# Side-chain swaps in a nanobody against a bacterial CSD domain-containing protein

The target is a bacterial CSD domain-containing protein.

Target sequence: MAEERILGVVKWFDNSKGFGFIQRPGEDDVFVHYRAIRGDGYRTLKDGQTVDFQIIEGPKGFSAEDVGVIDAPIAPPQLMEANYPN

Starting nanobody, numbered sequentially along the chain: DVQLVESGGGLVQPGGSLRLSCAASGRTISTLAMGWFRQAPGKAREFVVAINSGGGTLDAVSLEGRFTISRDNAKNTVYLQINSLRPEDTAVYYCASTDIDELDQLKYGQLYEYWGQGTLVTVSS

The predicted pose of the binder on its target:
């Protein structure tokens, strides 16, 4: 099943606790756990990074799955290809 | 493990007040942050109010201060005082606990580890 990919910007990520939140324009923040970050080895995010992800709505709120970093953070307000595909 | 049991829900008239209780067991709440969330029919669960272990509180701005949380560590219980009840306050109210103590993070339901089963508040129209 193809899942819709959502774009967002890392609001904050706490490396010691292994979780953080992704912000979306005009939408609720999305929880991200380090296990949801795509890749091998060191799974972390940095404040201000642009990411894409699949979104899950649960009873506690929104959570991200399969989170991928979309290049280095872009200086505000320059988002790479400002039009989000989803 | 923390077990949480809400009580005090029921049918109330608009403009009235209600106090909900959340009795905790398995662990003392003195080192925990505690929060109240609610879920109205057909809507997502939303943050109402929280209190950290030091007694600092955070409330949802949209609720205009009508909801006050308090804690009684000796009784291992938290309370939700709801004033000026409106029909749109009709919801299942949930108590939750977390080891996270940063007040500005307590609005995120995803950070709460233990949840009660909820108590229904119905405000007649």

All structures and outcomes here are computed from models of the binding interface, and none is measured.

## 1. Leu111 to Ile

Under the swap of Leu111 to Ile, the interface is predicted to become far weaker. In the binder's CDR3 loop, Leu111 rests against an aromatic patch formed by the target's Phe19, Phe21 and Phe31, whereas the mutant cannot be placed reliably. Isoleucine is similarly hydrophobic but branches closer to the backbone, which suggests that shape matters here. The starting sequence remains the working design.

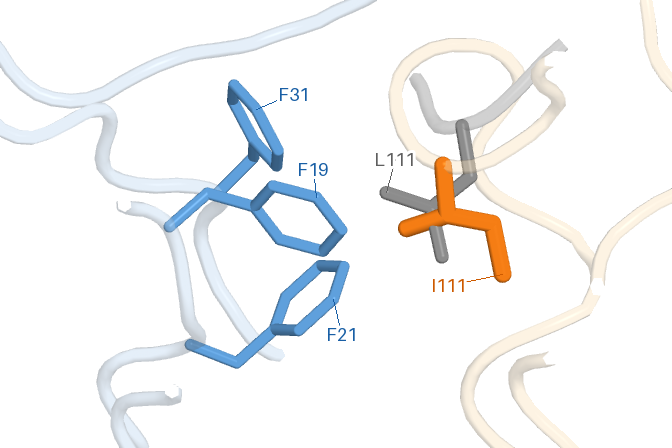
Leu111 to Ile is shown with the old side chain in gray, the new one in orange, and target residues Phe19, Phe21 and Phe31 in blue. These views use one predicted model apiece and draw its polar contacts as dashes; only those that persist from model to model count as bonds in the text.

## 2. Tyr108 to Asn, Gly109 to Ser and Tyr112 to Leu

For the mutant combining Tyr108 to Asn, Gly109 to Ser and Tyr112 to Leu, predicted binding is far worse. In the working design's CDR3, Tyr108 hydrogen-bonds to the target's Lys11 and Asp29, Gly109 grazes target Lys60, and Tyr112 reaches that lysine through a backbone hydrogen bond. The mutant has no dependable docked position, and the loss cannot be assigned to any one swap. None is kept.

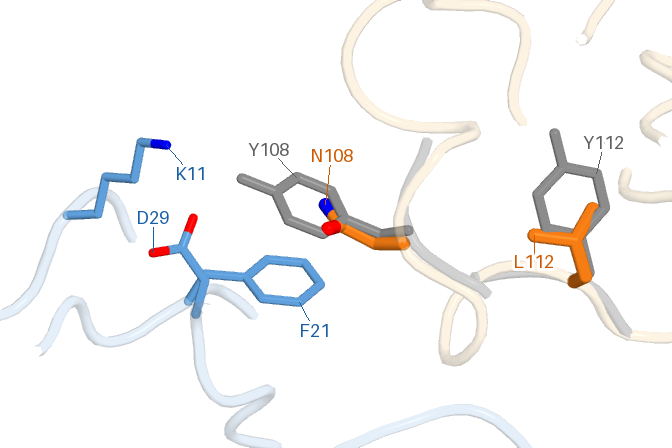
Tyr108 to Asn and Tyr112 to Leu are overlaid on the earlier pose, with target Lys11, Phe21 and Asp29.

## 3. Tyr112 to Thr

On this prediction, Tyr112 to Thr would make binding far weaker. Tyr112 meets target Lys60 through a backbone hydrogen bond, which threonine could in principle retain, so the contacts do not explain why the mutant's placement becomes uncertain. The aromatic ring may help support the shape of CDR3. Tyr112 stays.

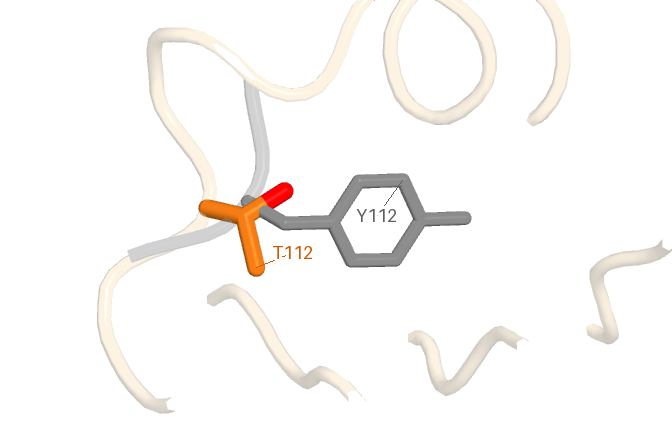
Tyr112 to Thr is shown with no target residue near enough to draw.

## 4. Tyr108 to Ile

The computed verdict on Tyr108 to Ile in the binder is greatly worsened binding. Tyrosine lies against the target's Phe21 and Asp29 while hydrogen-bonding to Lys11 and Asp29, so it suits a site that is partly aromatic and partly charged. Isoleucine has neither a flat ring nor a hydroxyl, which plausibly explains why no convincing complex emerges. The swap is dropped.

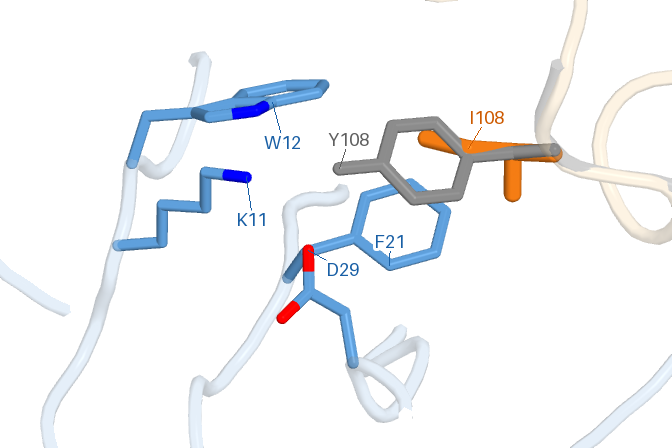
Tyr108 to Ile is overlaid on the earlier pose, with target Lys11, Trp12, Phe21 and Asp29.

## 5. Glu102 to Asp

With Glu102 changed to Asp, the interface is expected to become weaker. Glu102, in CDR3, forms a salt bridge with target Lys17. Aspartate holds the same negative charge closer to the backbone, but the mutant's position is too uncertain to show whether the cost arises at that bridge or within the loop. The working design is unchanged.

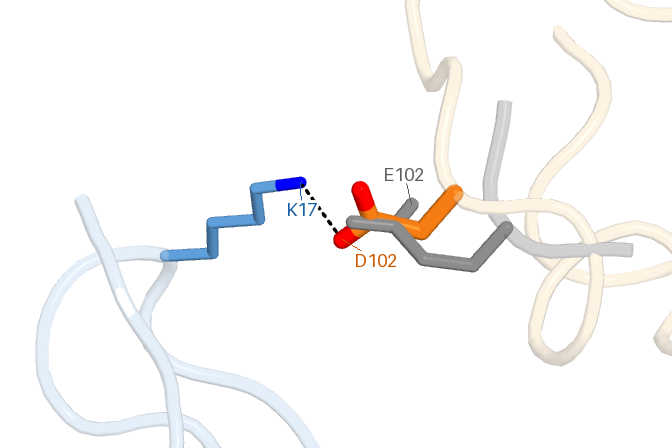
Glu102 to Asp appears beside target Lys17.

## 6. Gln110 to Trp

The Gln110 to Trp mutant is predicted to bind far worse. Gln110 of CDR3 nestles among the target's Phe21, Phe31, Lys60 and Gly61. It pairs backbone to backbone with Lys60 and also hydrogen-bonds to the main chain of target Phe62. The mutant yields no trustworthy arrangement, possibly because a bulky indole cannot reproduce this close, partly polar fit. Gln110 is retained.

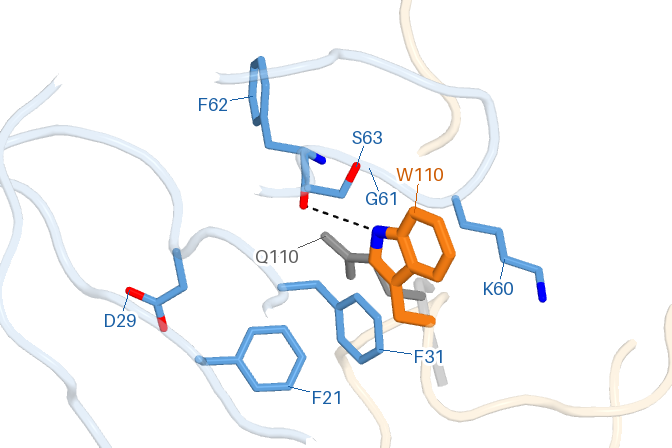
Gln110 to Trp appears among target Phe21, Asp29, Phe31, Lys60, Gly61, Phe62 and Ser63.

## 7. Glu102 to Lys

On this prediction, Glu102 to Lys would make binding stronger. The salt bridge to target Lys17 disappears, and Lys102 makes no lasting contact with the target, so the contacts do not explain the gain. The bridge is evidently dispensable. One possibility is that a positive charge eases repulsion within an acidic stretch of CDR3, which aspartate could not do. Lys102 enters the working design.

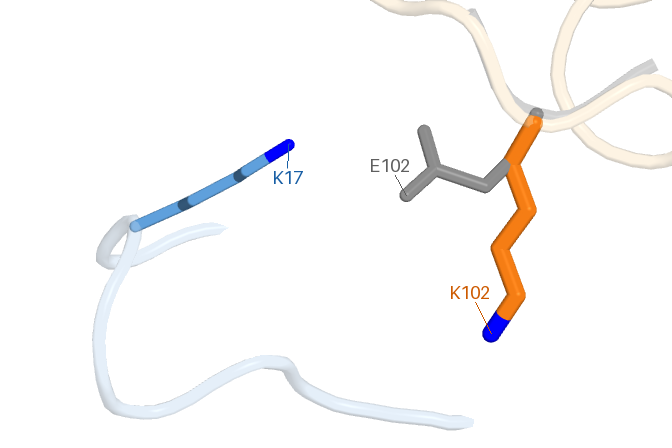
Glu102 to Lys appears beside target Lys17.

## 8. Ile100 to Glu

For Ile100 to Glu in the binder, the modelled verdict is worsened binding. Ile100 of CDR3 leans on the target's Lys17 and Phe19, and glutamate exchanges that packing for a salt bridge with Lys17. In this sequence, the new charge pair apparently does not repay the lost nonpolar contact. The mutant is set aside.

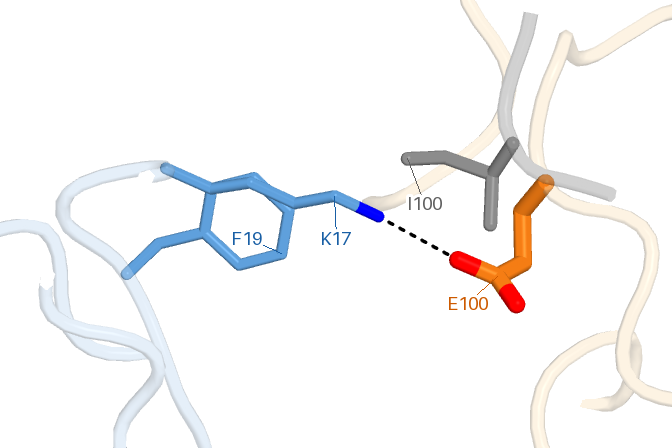
Ile100 to Glu is shown with target Lys17 and Phe19.

## 9. Ala33 to Gly, Ile100 to Glu and Gln105 to Arg

Under Ala33 to Gly, Ile100 to Glu and Gln105 to Arg together, the interface is predicted to become stronger. Position 33, in CDR1, has no persistent target contact before or after, and Glu100 again trades packing for a salt bridge with target Lys17. In CDR3, Arg105 preserves the contact that glutamine makes with target Trp12 and adds packing and a salt bridge with target Asp14, although it approaches the similarly charged Lys17.

Because Glu100 alone is unfavorable, the gain appears to need at least one of the other swaps. The new contacts point to Arg105, and Glu100 may offset its repulsion from Lys17, but this mutant isolates neither effect. All three swaps join Lys102 in the working design.

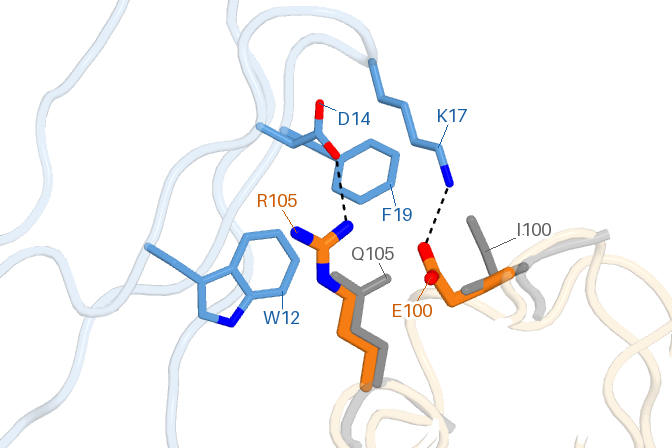
Gln105 to Arg and Ile100 to Glu are shown with target Trp12, Asp14, Lys17 and Phe19.

## 10. Arg105 to Val

For the Arg105 to Val mutant, computed binding is far worse. Valine still touches target Trp12 but loses the packing and salt bridge with Asp14, and relief from the like charge of target Lys17 does not compensate. This single swap supports the inference that a long, positive side chain spanning Trp12 and Asp14 is valuable here. Arg105 stays.

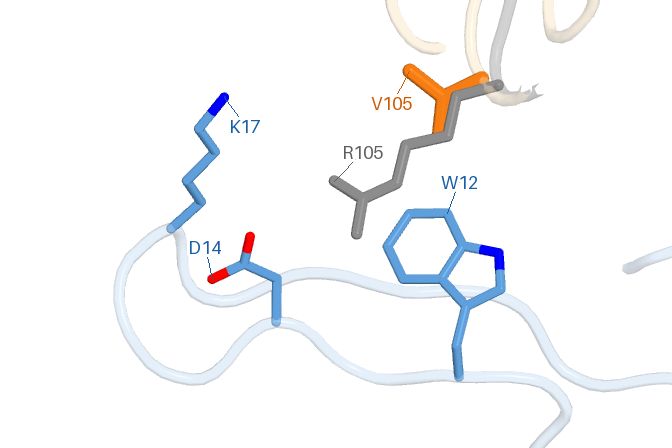
Arg105 to Val appears with target Trp12, Asp14 and Lys17.

## 11. Arg105 to Thr, Tyr108 to Phe and Tyr112 to Arg

As modelled, Arg105 to Thr, Tyr108 to Phe and Tyr112 to Arg would together make binding far weaker. Threonine lacks the charge that pairs with target Asp14, and phenylalanine lacks the hydroxyl suited to target Lys11 and Asp29. Arg112 also puts a positive charge where the binder meets target Lys60. Any of these could contribute, but the complex is too uncertain to inspect, and the swaps are discarded.

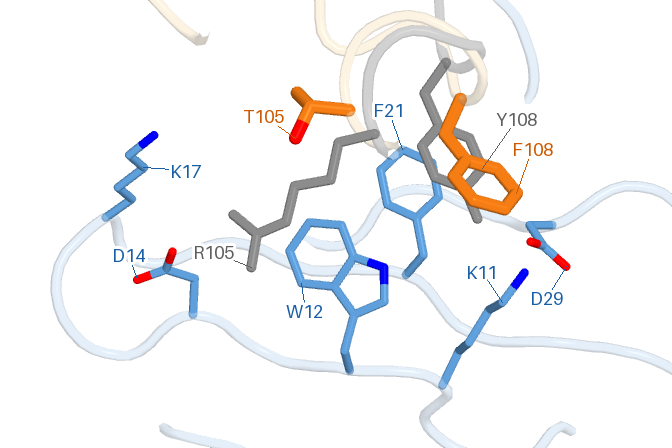
Tyr108 to Phe and Arg105 to Thr are overlaid on the earlier pose, with target Lys11, Trp12, Asp14, Lys17, Phe21 and Asp29.

## 12. Arg105 to Val, Gly109 to Pro and Gln110 to Ala

The predicted verdict on Arg105 to Val, Gly109 to Pro and Gln110 to Ala is greatly worsened binding. The mutant finds no well-defined position on the target. Val105 is already costly by itself, so the effects of the other swaps remain unresolved. Proline would restrict the backbone near target Lys60, and alanine would remove most of the side chain lying by target Phe21 and Phe31. The working design stands.

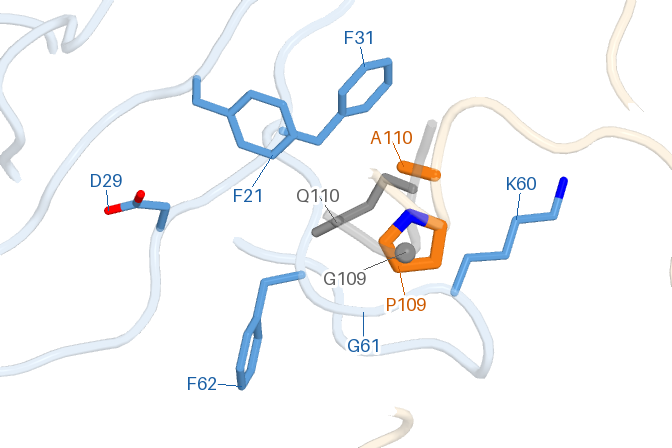
Gln110 to Ala and Gly109 to Pro are shown with target Phe21, Asp29, Phe31, Lys60, Gly61 and Phe62.

## 13. Tyr108 to His

Under Tyr108 to His, the modelled interface becomes far weaker. Histidine still sits against the target's Phe21 and Asp29, but the hydrogen bonds to Lys11 and Asp29 are gone. Ring packing alone therefore seems insufficient, and the shorter histidine probably cannot put a polar group where the tyrosine hydroxyl reaches. Tyr108 is kept.

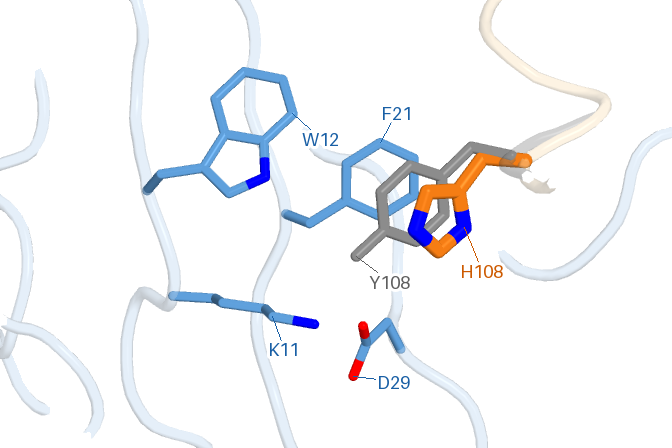
Tyr108 to His appears with target Lys11, Trp12, Phe21 and Asp29.

## 14. Gly109 to Lys

The Gly109 to Lys mutant is expected to bind far worse. Glycine only brushes target Lys60, and the mutant cannot be docked with confidence, so the contacts reveal little. The loop may need glycine's small size or backbone freedom to seat its neighbors Tyr108 and Gln110, and a lysine could also be repelled by Lys60. Gly109 remains.

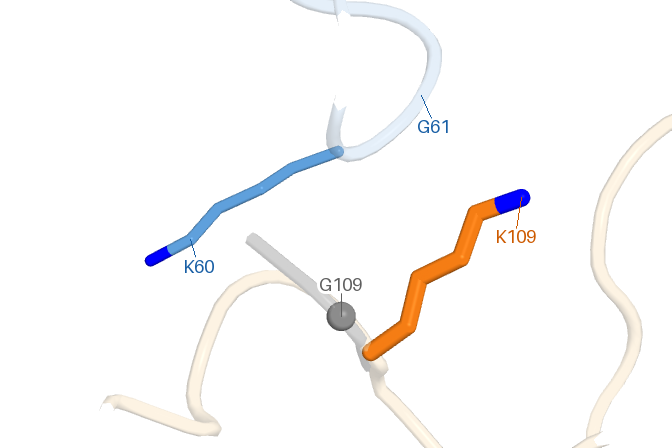
Gly109 to Lys appears beside target Lys60 and Gly61.

## 15. Tyr108 to Leu, Leu111 to Tyr and Glu113 to Arg

On this prediction, Tyr108 to Leu, Leu111 to Tyr and Glu113 to Arg would make binding far weaker. Leucine's side chain cannot hydrogen-bond to target Lys11 or Asp29, and Tyr111 brings a larger, more polar group to the target's phenylalanine patch. Arg113 reverses the charge of a CDR3 residue that lightly contacts target Lys60. No reliable complex results, and these possible costs cannot be separated. None of the swaps is carried forward.

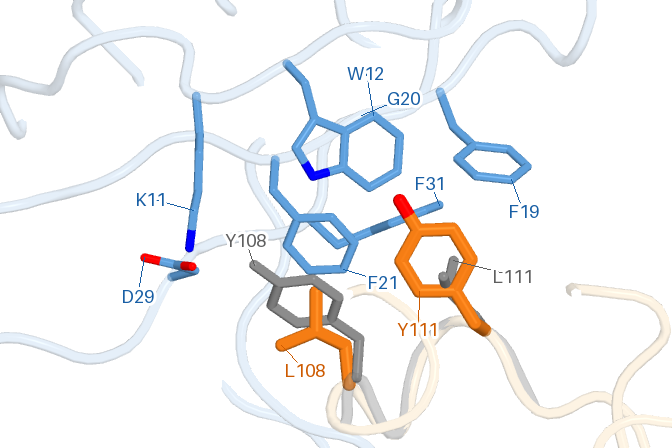
Leu111 to Tyr and Tyr108 to Leu are overlaid on the earlier pose, with target Lys11, Trp12, Phe19, Gly20, Phe21, Asp29 and Phe31.

## 16. Tyr108 to Gln

For Tyr108 to Gln in the binder, the computed verdict is much worse binding. Glutamine can form hydrogen bonds, but it is shorter and more flexible than tyrosine and offers no ring to target Phe21. The mutant's placement is unresolved, which suggests that polarity alone does not satisfy the site around target Lys11 and Asp29. The working design keeps Tyr108.

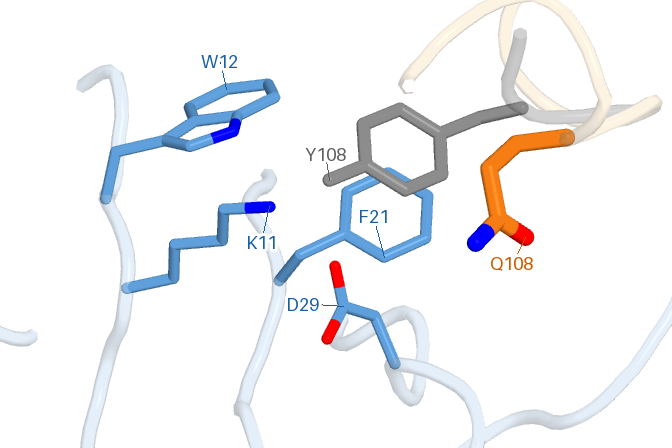
Tyr108 to Gln is shown with target Lys11, Trp12, Phe21 and Asp29.

## 17. Arg105 to Tyr, Gln110 to Leu and Leu111 to Met

Under Arg105 to Tyr, Gln110 to Leu and Leu111 to Met, the interface is predicted to become far weaker. Tyrosine cannot form the salt bridge with target Asp14, and leucine lacks the amide that probably bonds to the backbone of target Phe62. Methionine presents a different shape to target Phe19, Phe21 and Phe31. The mutant has no credible bound arrangement, and no single swap can be blamed. All three are dropped.

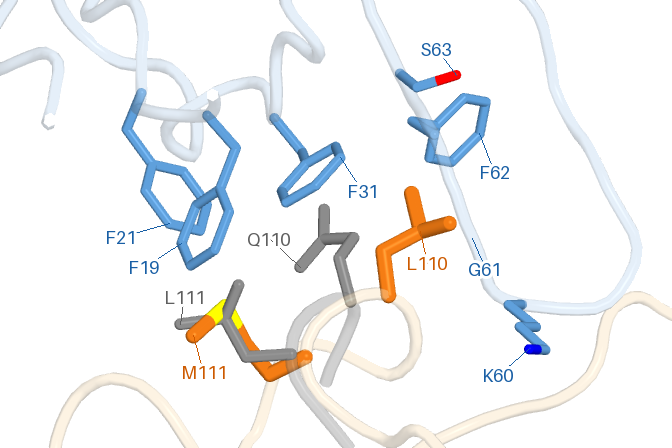
Gln110 to Leu and Leu111 to Met appear among target Phe19, Phe21, Phe31, Lys60, Gly61, Phe62 and Ser63.

## The final design and what the target favors

The best design overall is mutant 9, which differs from the start by Ala33 to Gly, Ile100 to Glu, Glu102 to Lys and Gln105 to Arg. It is predicted to bind far better than the starting nanobody, and its interface is modelled with moderate confidence.

Final sequence: DVQLVESGGGLVQPGGSLRLSCAASGRTISTLGMGWFRQAPGKAREFVVAINSGGGTLDAVSLEGRFTISRDNAKNTVYLQINSLRPEDTAVYYCASTDEDKLDRLKYGQLYEYWGQGTLVTVSS

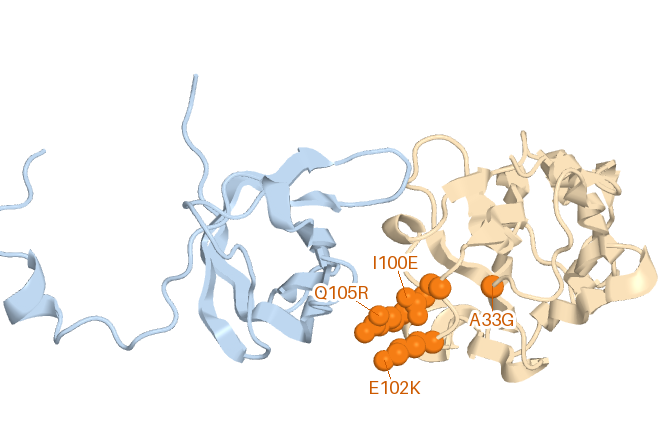
The whole final complex shows the target in pale blue and the binder in pale orange, with side chains that differ from the start as orange spheres.

The predictions favor a CDR3 that covers the target's aromatic surface and pairs with the polar groups around it, chiefly through binder positions 105, 108, 110 and 111. Position 105 does best with arginine, which lies against target Trp12 and reaches Asp14. Position 108 favors tyrosine, which supplies both a ring for target Phe21 and a hydroxyl for Lys11 and Asp29. Glutamine at 110 combines packing with hydrogen bonds to the target backbone at Lys60 and Phe62, while leucine at 111 fits target Phe19, Phe21 and Phe31.

Around this core, the models favor keeping Gly109 and Tyr112, perhaps for the shape of the loop. They prefer lysine to an acidic residue at 102, and Glu100 appears in an improved design only alongside Gly33 and Arg105, so a salt bridge to target Lys17 is no guarantee of a predicted gain. The swaps to avoid are those that take away length and positive charge at 105, replace the tyrosine at 108 or 112, add bulk at 109 or 110, or change even the branching at 111.